User: A glutamate sits in a loop of the YCII-related domain-containing protein from Corynebacterium, between a pair of glycines and an aspartate. What does an antibody Fv need to bind the surface around it?

The target is: METYSVDYDWAWGTKRPGDPVTLRAHFTFSDAATARRAVASFFDALPERGGVHGSGGWSAHEVTGSATPTTRVIDFMAGGEDVADAIAYATEDAAAHFSRFDATVRWEQLPH

The starting Fv is: VH: QVQLVQSGAEVKKPGSSVKVSCKASGGNFRNSPGHWVRQAPGQGLEWMGIIFIRYDLAYYNQRFKGRVTITADESTSTAYMELSSLRSEDTAVYYCARRPSFFYDPTRRYVWGQGTLVTVSS VL: DIVMTQTPLSLSVTPGQPASISCRSSQSLYSIFVPRALHWYLQKPGQSPQLLIYEISNRDSGVPDRFSGSGSGTDFTLKISRVEAEDVGVYYCMQHLHLPDTFGQGTKLEIK

Reply: Every structure and outcome here is a computational prediction, and none comes from an assay. That glutamate, target Glu81, forms an acidic patch with Asp82 and Asp85, near the aromatic Tyr8, Trp12 and Tyr89. Antibody residues are marked heavy or light, and all others belong to the target. Numbering is sequential along each chain. Each candidate is made from and compared with the reference, the best design so far.

User: Light Leu99 in CDR-L3 rests against target Trp12 and Glu81. What does light Leu99Phe do?

Reply: Predicted affinity is far lower, so the starting design remains the reference. The candidate has no reliable pose from which to read contacts. One possibility is that the rigid ring needs more room than leucine does.

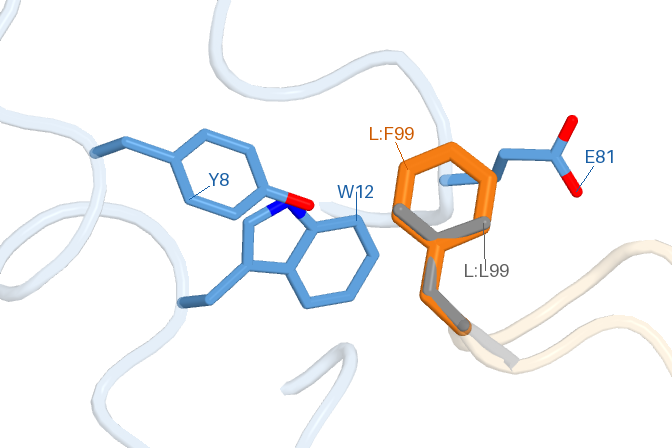
Light Leu99Phe is overlaid on the earlier pose, with the old side chain gray, the new one orange, and target Tyr8, Trp12 and Glu81 blue. Only one of the repeated predictions is pictured each time, with dashes for its possible hydrogen bonds; the discussion ignores those that don't recur across predictions.

User: How about light Leu99Arg, which swaps that same leucine for a positive charge near Glu81?

Reply: This mutation is predicted to diminish binding sharply and is dropped. The placement of the antibody is again uncertain. Arginine complements the acid in charge, but its length may be hard to accommodate.

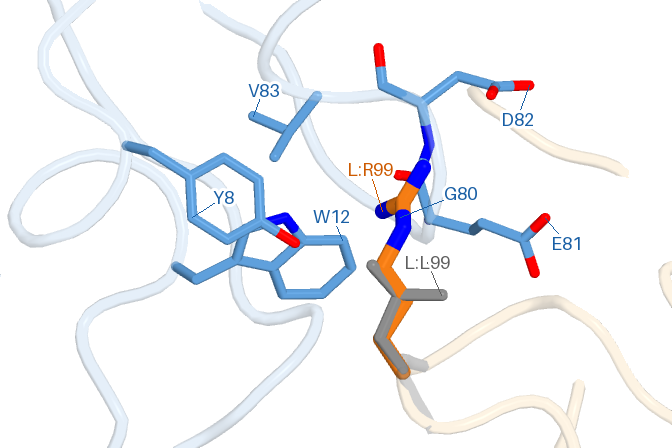
Light Leu99Arg is overlaid on the earlier pose near target Tyr8, Trp12, Glu81 and Asp82.

User: Heavy Ile50 in CDR-H2 only grazes target Glu81. What happens with heavy Ile50Asp?

Reply: The predicted effect is strongly negative, and isoleucine stays. No dependable pose emerges, but a carboxylate so close to Glu81 would plausibly repel it. Even a marginal contact can limit which chemistry fits.

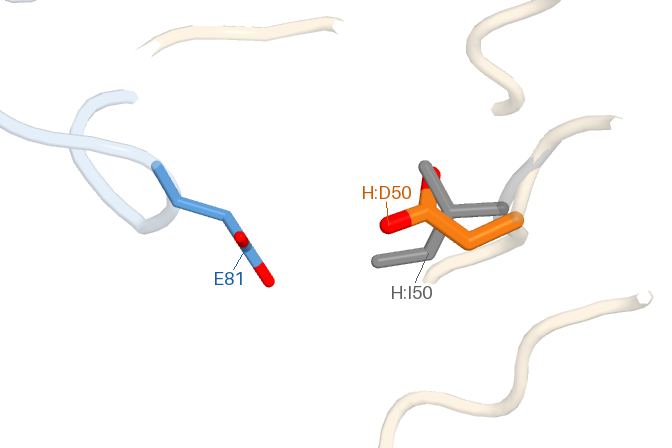
Heavy Ile50Asp is superimposed on the earlier pose beside target Glu81.

User: Heavy Arg108 in CDR-H3 forms a salt bridge with target Asp82. What if heavy Arg108Glu reverses its charge?

Reply: Predicted affinity is about the same, and the reference stands. The glutamate makes no lasting target contact, while light His98 gains one with Arg16. The original salt bridge appears to contribute little on balance.

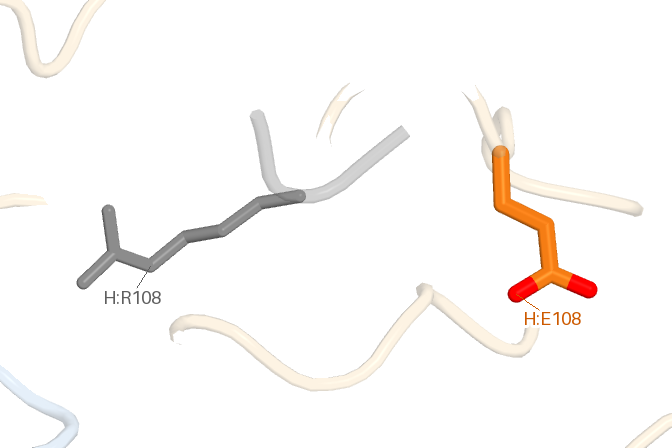
Heavy Arg108Glu is shown with the old binder laid onto the new pose and no target residue near enough to draw.

User: Light His98 in CDR-L3 lies against target Gly18. How does light His98Thr fare?

Reply: It is level with the reference by the score, so histidine is retained. The smaller threonine just brushes Pro17, Gly18 and Glu81, which suggests that close packing by the histidine ring is dispensable.

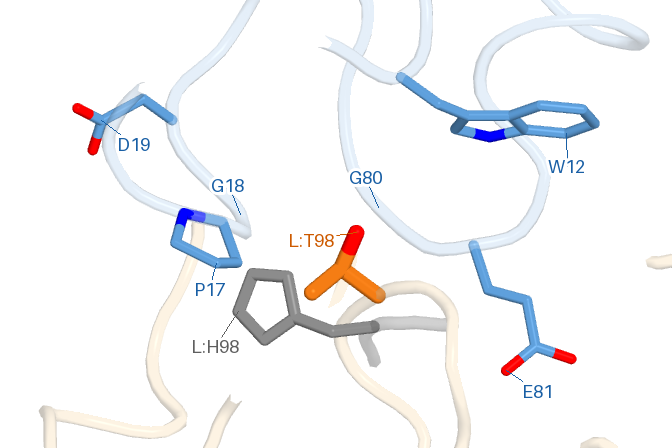
Light His98Thr appears with target Pro17, Gly18, Asp19 and Glu81.

User: Heavy Phe103 in CDR-H3 touches target Gly56, Trp58, Asp85, Ala86 and Tyr89. What comes of heavy Phe103Arg?

Reply: The modelled interface improves, and this candidate becomes the reference. Arginine keeps the Tyr89 contact and forms a salt bridge with Asp93. Elsewhere, heavy Asn31 gains a hydrogen bond to Tyr89, heavy Phe52 meets Asp85, and light His98 meets Arg16. Arginine probably suits this spot because its stem can lie along a ring while its charged tip reaches an acid.

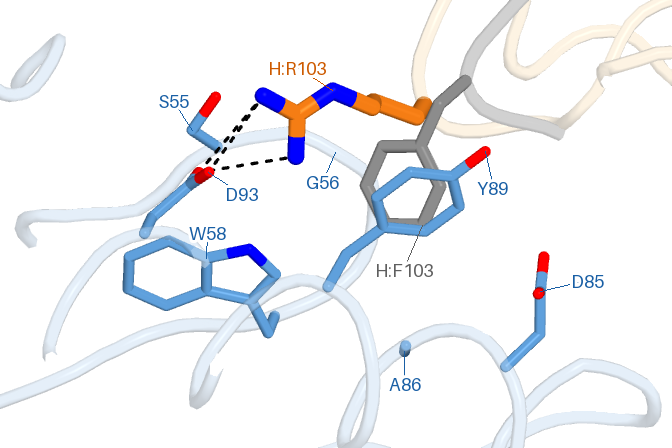
Heavy Phe103Arg is shown among target Gly56, Trp58, Asp85, Tyr89 and Asp93.

User: In this reference, light Leu99 touches target Pro17 and Glu81, and its backbone hydrogen-bonds to that of Pro17. What about light Leu99Tyr?

Reply: The candidate is far inferior by the score and is set aside. Tyrosine still touches Pro17 but loses the backbone bond and the Glu81 contact. The pose shifts: heavy Pro33 and heavy Phe52 meet Glu81, while heavy Asn31 and heavy Arg54 lose their contacts with Tyr89. The larger side chain seems to push the antibody out of position.

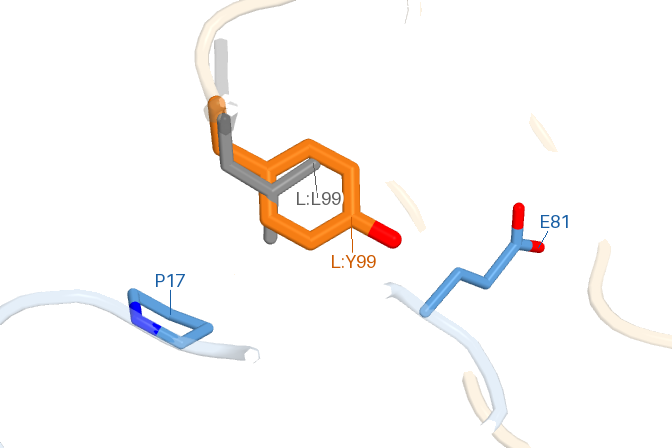
Light Leu99Tyr appears beside target Pro17 and Glu81, with the old binder laid onto the new pose.

User: Heavy Arg54 in CDR-H2 leans on target Tyr89 and pairs with Glu92. What is the effect of heavy Arg54Ile?

Reply: Predicted affinity is much lower, so arginine stays. Isoleucine finds no stable partner, and neighbouring contacts disappear too, including heavy Phe52 with Asp85 and heavy Tyr55 with Ala88. Heavy Arg103 picks up Glu92, evidently without making up the loss. Both reach and charge probably help secure CDR-H2 against this helical surface.

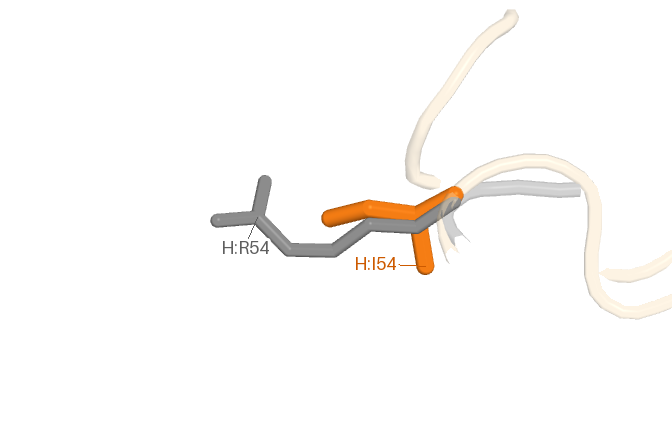
Heavy Arg54Ile is shown with the old binder aligned to the new pose and no target residue within drawing range.

User: Heavy Tyr59 in CDR-H2 contacts both target Trp12 and Pro17. How does heavy Tyr59Lys compare?

Reply: The modelled interface deteriorates, and the mutation is not kept. Lysine holds Trp12 but lets go of Pro17, and light Leu99 loses its backbone bond to that proline. The broad tyrosine ring may help hold the target loop where the light chain can engage it.

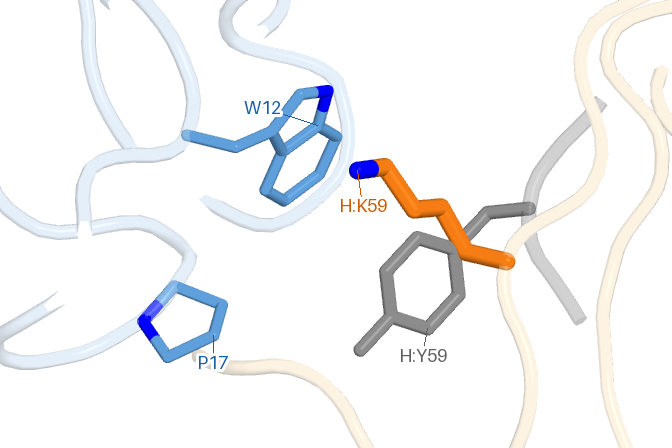
Heavy Tyr59Lys is drawn next to target Trp12 and Pro17.

User: Heavy Arg103 currently lies on target Tyr89 and bridges to Asp93. What does heavy Arg103Trp give?

Reply: The predicted effect is negative, leaving arginine in place. Tryptophan spreads across Gly56, Gly57, Asp82, Asp85, Ala86 and Tyr89, but the salt bridge is gone, as is the bond from heavy Asn31 to Tyr89. Since phenylalanine also trails arginine, matching the charge seems more valuable here than covering more surface.

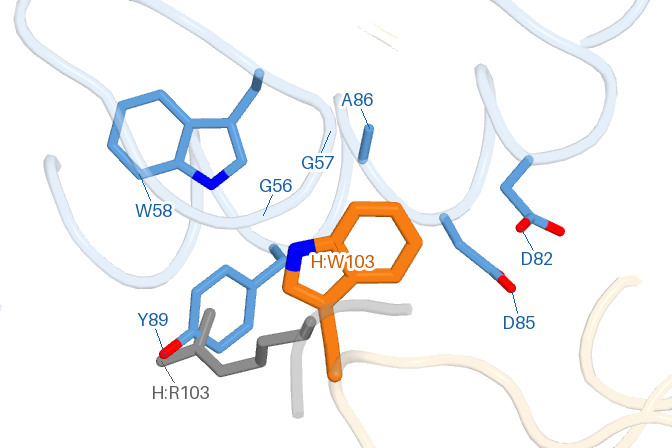
Heavy Arg103Trp is shown among target Gly56, Gly57, Asp82, Asp85, Ala86 and Tyr89.

User: Suppose heavy Tyr59Ile puts a branched hydrocarbon where the ring meets target Trp12 and Pro17?

Reply: That is predicted to diminish binding, so tyrosine remains. Isoleucine reaches only Trp12. New polar contacts form elsewhere, such as heavy Ser101 with Tyr89, but the backbone bond between light Leu99 and Pro17 breaks. Two chemically different replacements now share these Pro17 losses, supporting the idea that the span of tyrosine matters.

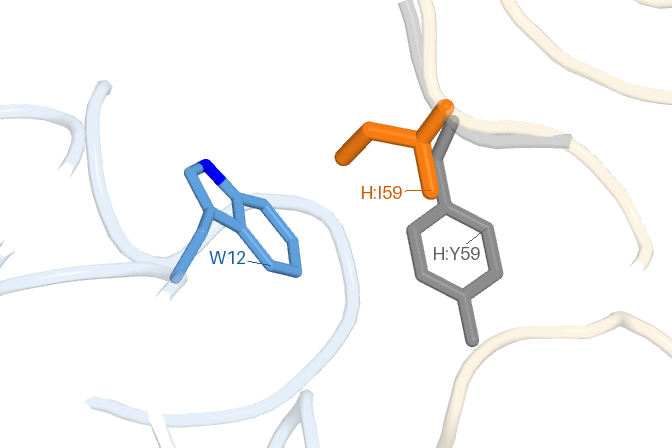
Heavy Tyr59Ile appears by target Trp12, with the old binder laid onto the new pose.

User: Heavy Phe102 in CDR-H3 covers target Gly56, Gly57, Asp82, Asp85 and Ala86. What follows from heavy Phe102Arg?

Reply: The predicted effect is neutral, and the reference is unchanged. Arginine touches only Gly57 and forms no salt bridge despite the nearby acids. The contacts do not explain why losing so much packing costs so little.

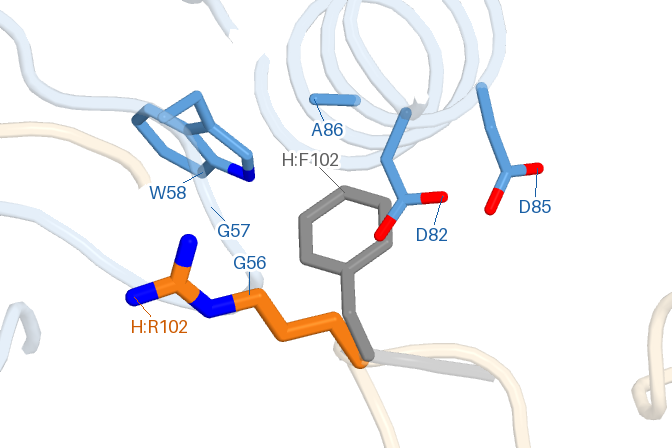
Heavy Phe102Arg is drawn with target Gly56, Gly57, Asp82, Asp85 and Ala86.

User: Heavy Arg99 in CDR-H3 makes salt bridges with target Glu81 and Asp82. Where does heavy Arg99Tyr land?

Reply: The modelled interface deteriorates severely, and arginine is kept. Tyrosine offers a hydrogen bond to Asp82, but both salt bridges vanish, and heavy Asn31 and heavy Arg54 lose their hold on Tyr89. A neutral hydroxyl is probably a poor substitute for a positive charge shared between adjacent acids.

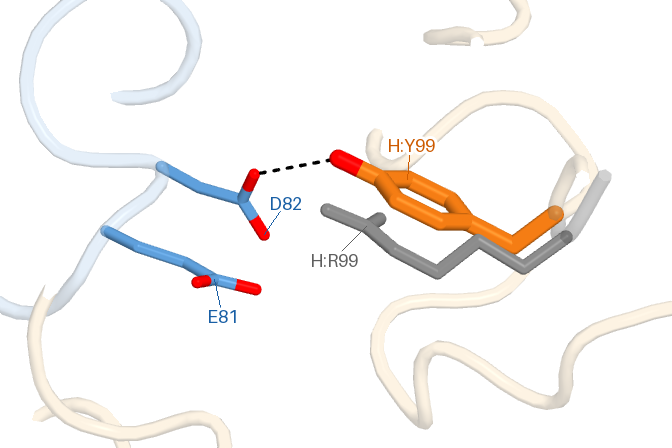
Heavy Arg99Tyr is shown beside target Glu81 and Asp82.

User: Light Phe33 in CDR-L1 sits against target Pro20, Met77, Ala78 and Gly79. What changes with light Phe33Trp?

Reply: Predicted affinity is essentially unchanged, so phenylalanine stays. Tryptophan preserves those contacts, extends to Gly57 and Trp58, and hydrogen-bonds to Ser59 and the Met77 backbone. Heavy Phe52, meanwhile, loses Asp85. The added hydrogen bonds may do little more than replace bonds to water.

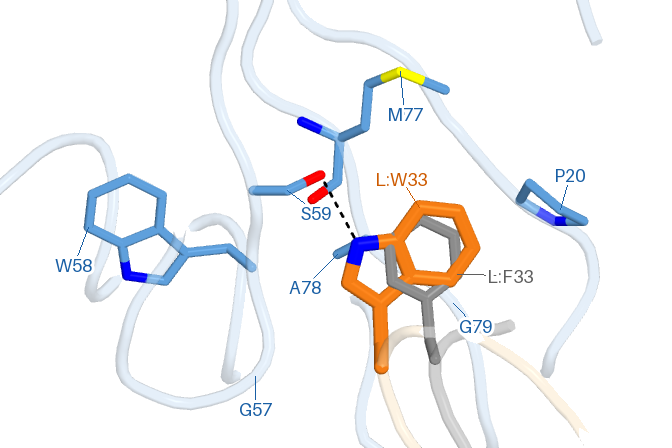
Light Phe33Trp appears among target Pro20, Trp58, Ser59, Met77, Ala78 and Gly79.

User: Heavy Leu57 in CDR-H2 touches target Tyr8 and Trp12. What does heavy Leu57Ala do?

Reply: It is predicted to boost binding and joins heavy Phe103Arg in the reference. Alanine touches only Tyr8, while heavy Tyr110 gains a hydrogen bond to Glu81. Less bulk beside the target's aromatic rings may let the antibody settle more comfortably, though the local contacts alone do not establish that.

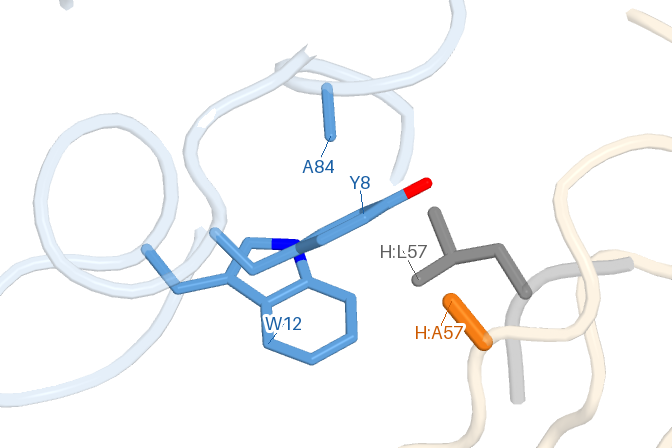
Heavy Leu57Ala is drawn with target Tyr8, Trp12 and Ala84.

User: With that alanine present, light Leu99 still touches target Pro17 and Glu81 and bonds to the Pro17 backbone. How does light Leu99Tyr behave in this setting?

Reply: Predicted affinity is far lower, and leucine is retained. Tyrosine now lies against Glu81 and hydrogen-bonds to its backbone, but leaves Pro17. Glu81 also loses its salt bridge with heavy Arg99 and its bond with heavy Tyr110. As with the other replacements here, excess size is a plausible cause.

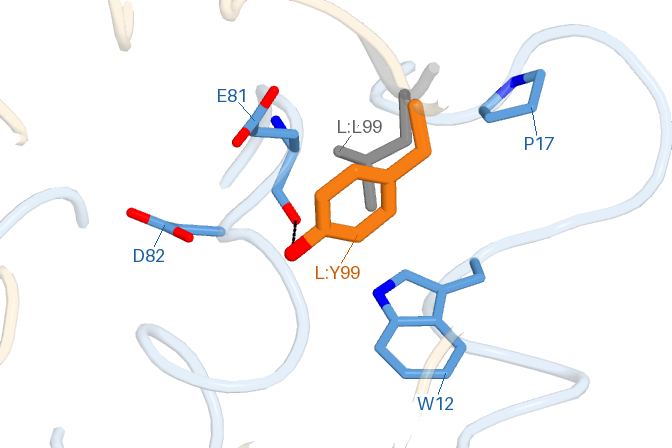
Light Leu99Tyr is shown with target Trp12, Pro17, Glu81 and Asp82.

User: Heavy Arg108 still pairs with target Asp82. What is the result of heavy Arg108Tyr?

Reply: This candidate is superior by the score and becomes the reference. Tyrosine gives up the salt bridge and rests against Glu81, while heavy Phe102 loses contact with Asp85. Since glutamate is tolerated at this position, positive charge seems unnecessary, and the gain probably comes from the packing of the ring.

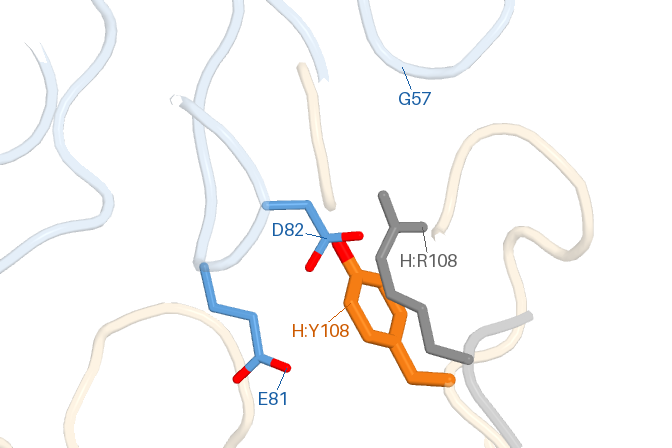
Heavy Arg108Tyr appears near target Gly57, Glu81 and Asp82.

User: Which design is best overall?

Reply: The Fv combining heavy Phe103Arg, heavy Leu57Ala and heavy Arg108Tyr has far higher predicted affinity than the start, and its interface is modelled with confidence.

Its sequence is: VH: QVQLVQSGAEVKKPGSSVKVSCKASGGNFRNSPGHWVRQAPGQGLEWMGIIFIRYDAAYYNQRFKGRVTITADESTSTAYMELSSLRSEDTAVYYCARRPSFRYDPTYRYVWGQGTLVTVSS VL: DIVMTQTPLSLSVTPGQPASISCRSSQSLYSIFVPRALHWYLQKPGQSPQLLIYEISNRDSGVPDRFSGSGSGTDFTLKISRVEAEDVGVYYCMQHLHLPDTFGQGTKLEIK

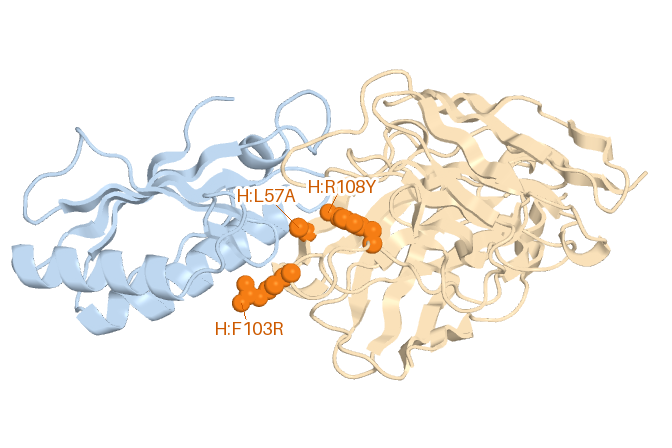
The whole final complex shows the target in pale blue and the binder in pale orange, with side chains that differ from the start as orange spheres.

User: So what does this target want from a binder?

Reply: The predictions favor arginine at specific places on this acidic surface: heavy Arg99 at target Glu81 and Asp82, heavy Arg54 at Glu92, and heavy Arg103 at Asp93, the latter two also lying against Tyr89. Positive charge is not favored everywhere, since it adds nothing at heavy position 102 and trails tyrosine at heavy position 108.

They also favor a close fit in size: light Leu99 against Pro17 and Glu81, heavy Tyr59 spanning Trp12 and Pro17, and the small heavy Ala57 beside Tyr8. Light position 33 accepts phenylalanine or tryptophan, and light position 98 accepts histidine or threonine.

The predictions argue against anything larger than leucine at light position 99, an acid at heavy position 50, lysine or isoleucine at heavy position 59, and trading the three anchoring arginines for neutral side chains, even one that touches more of the target.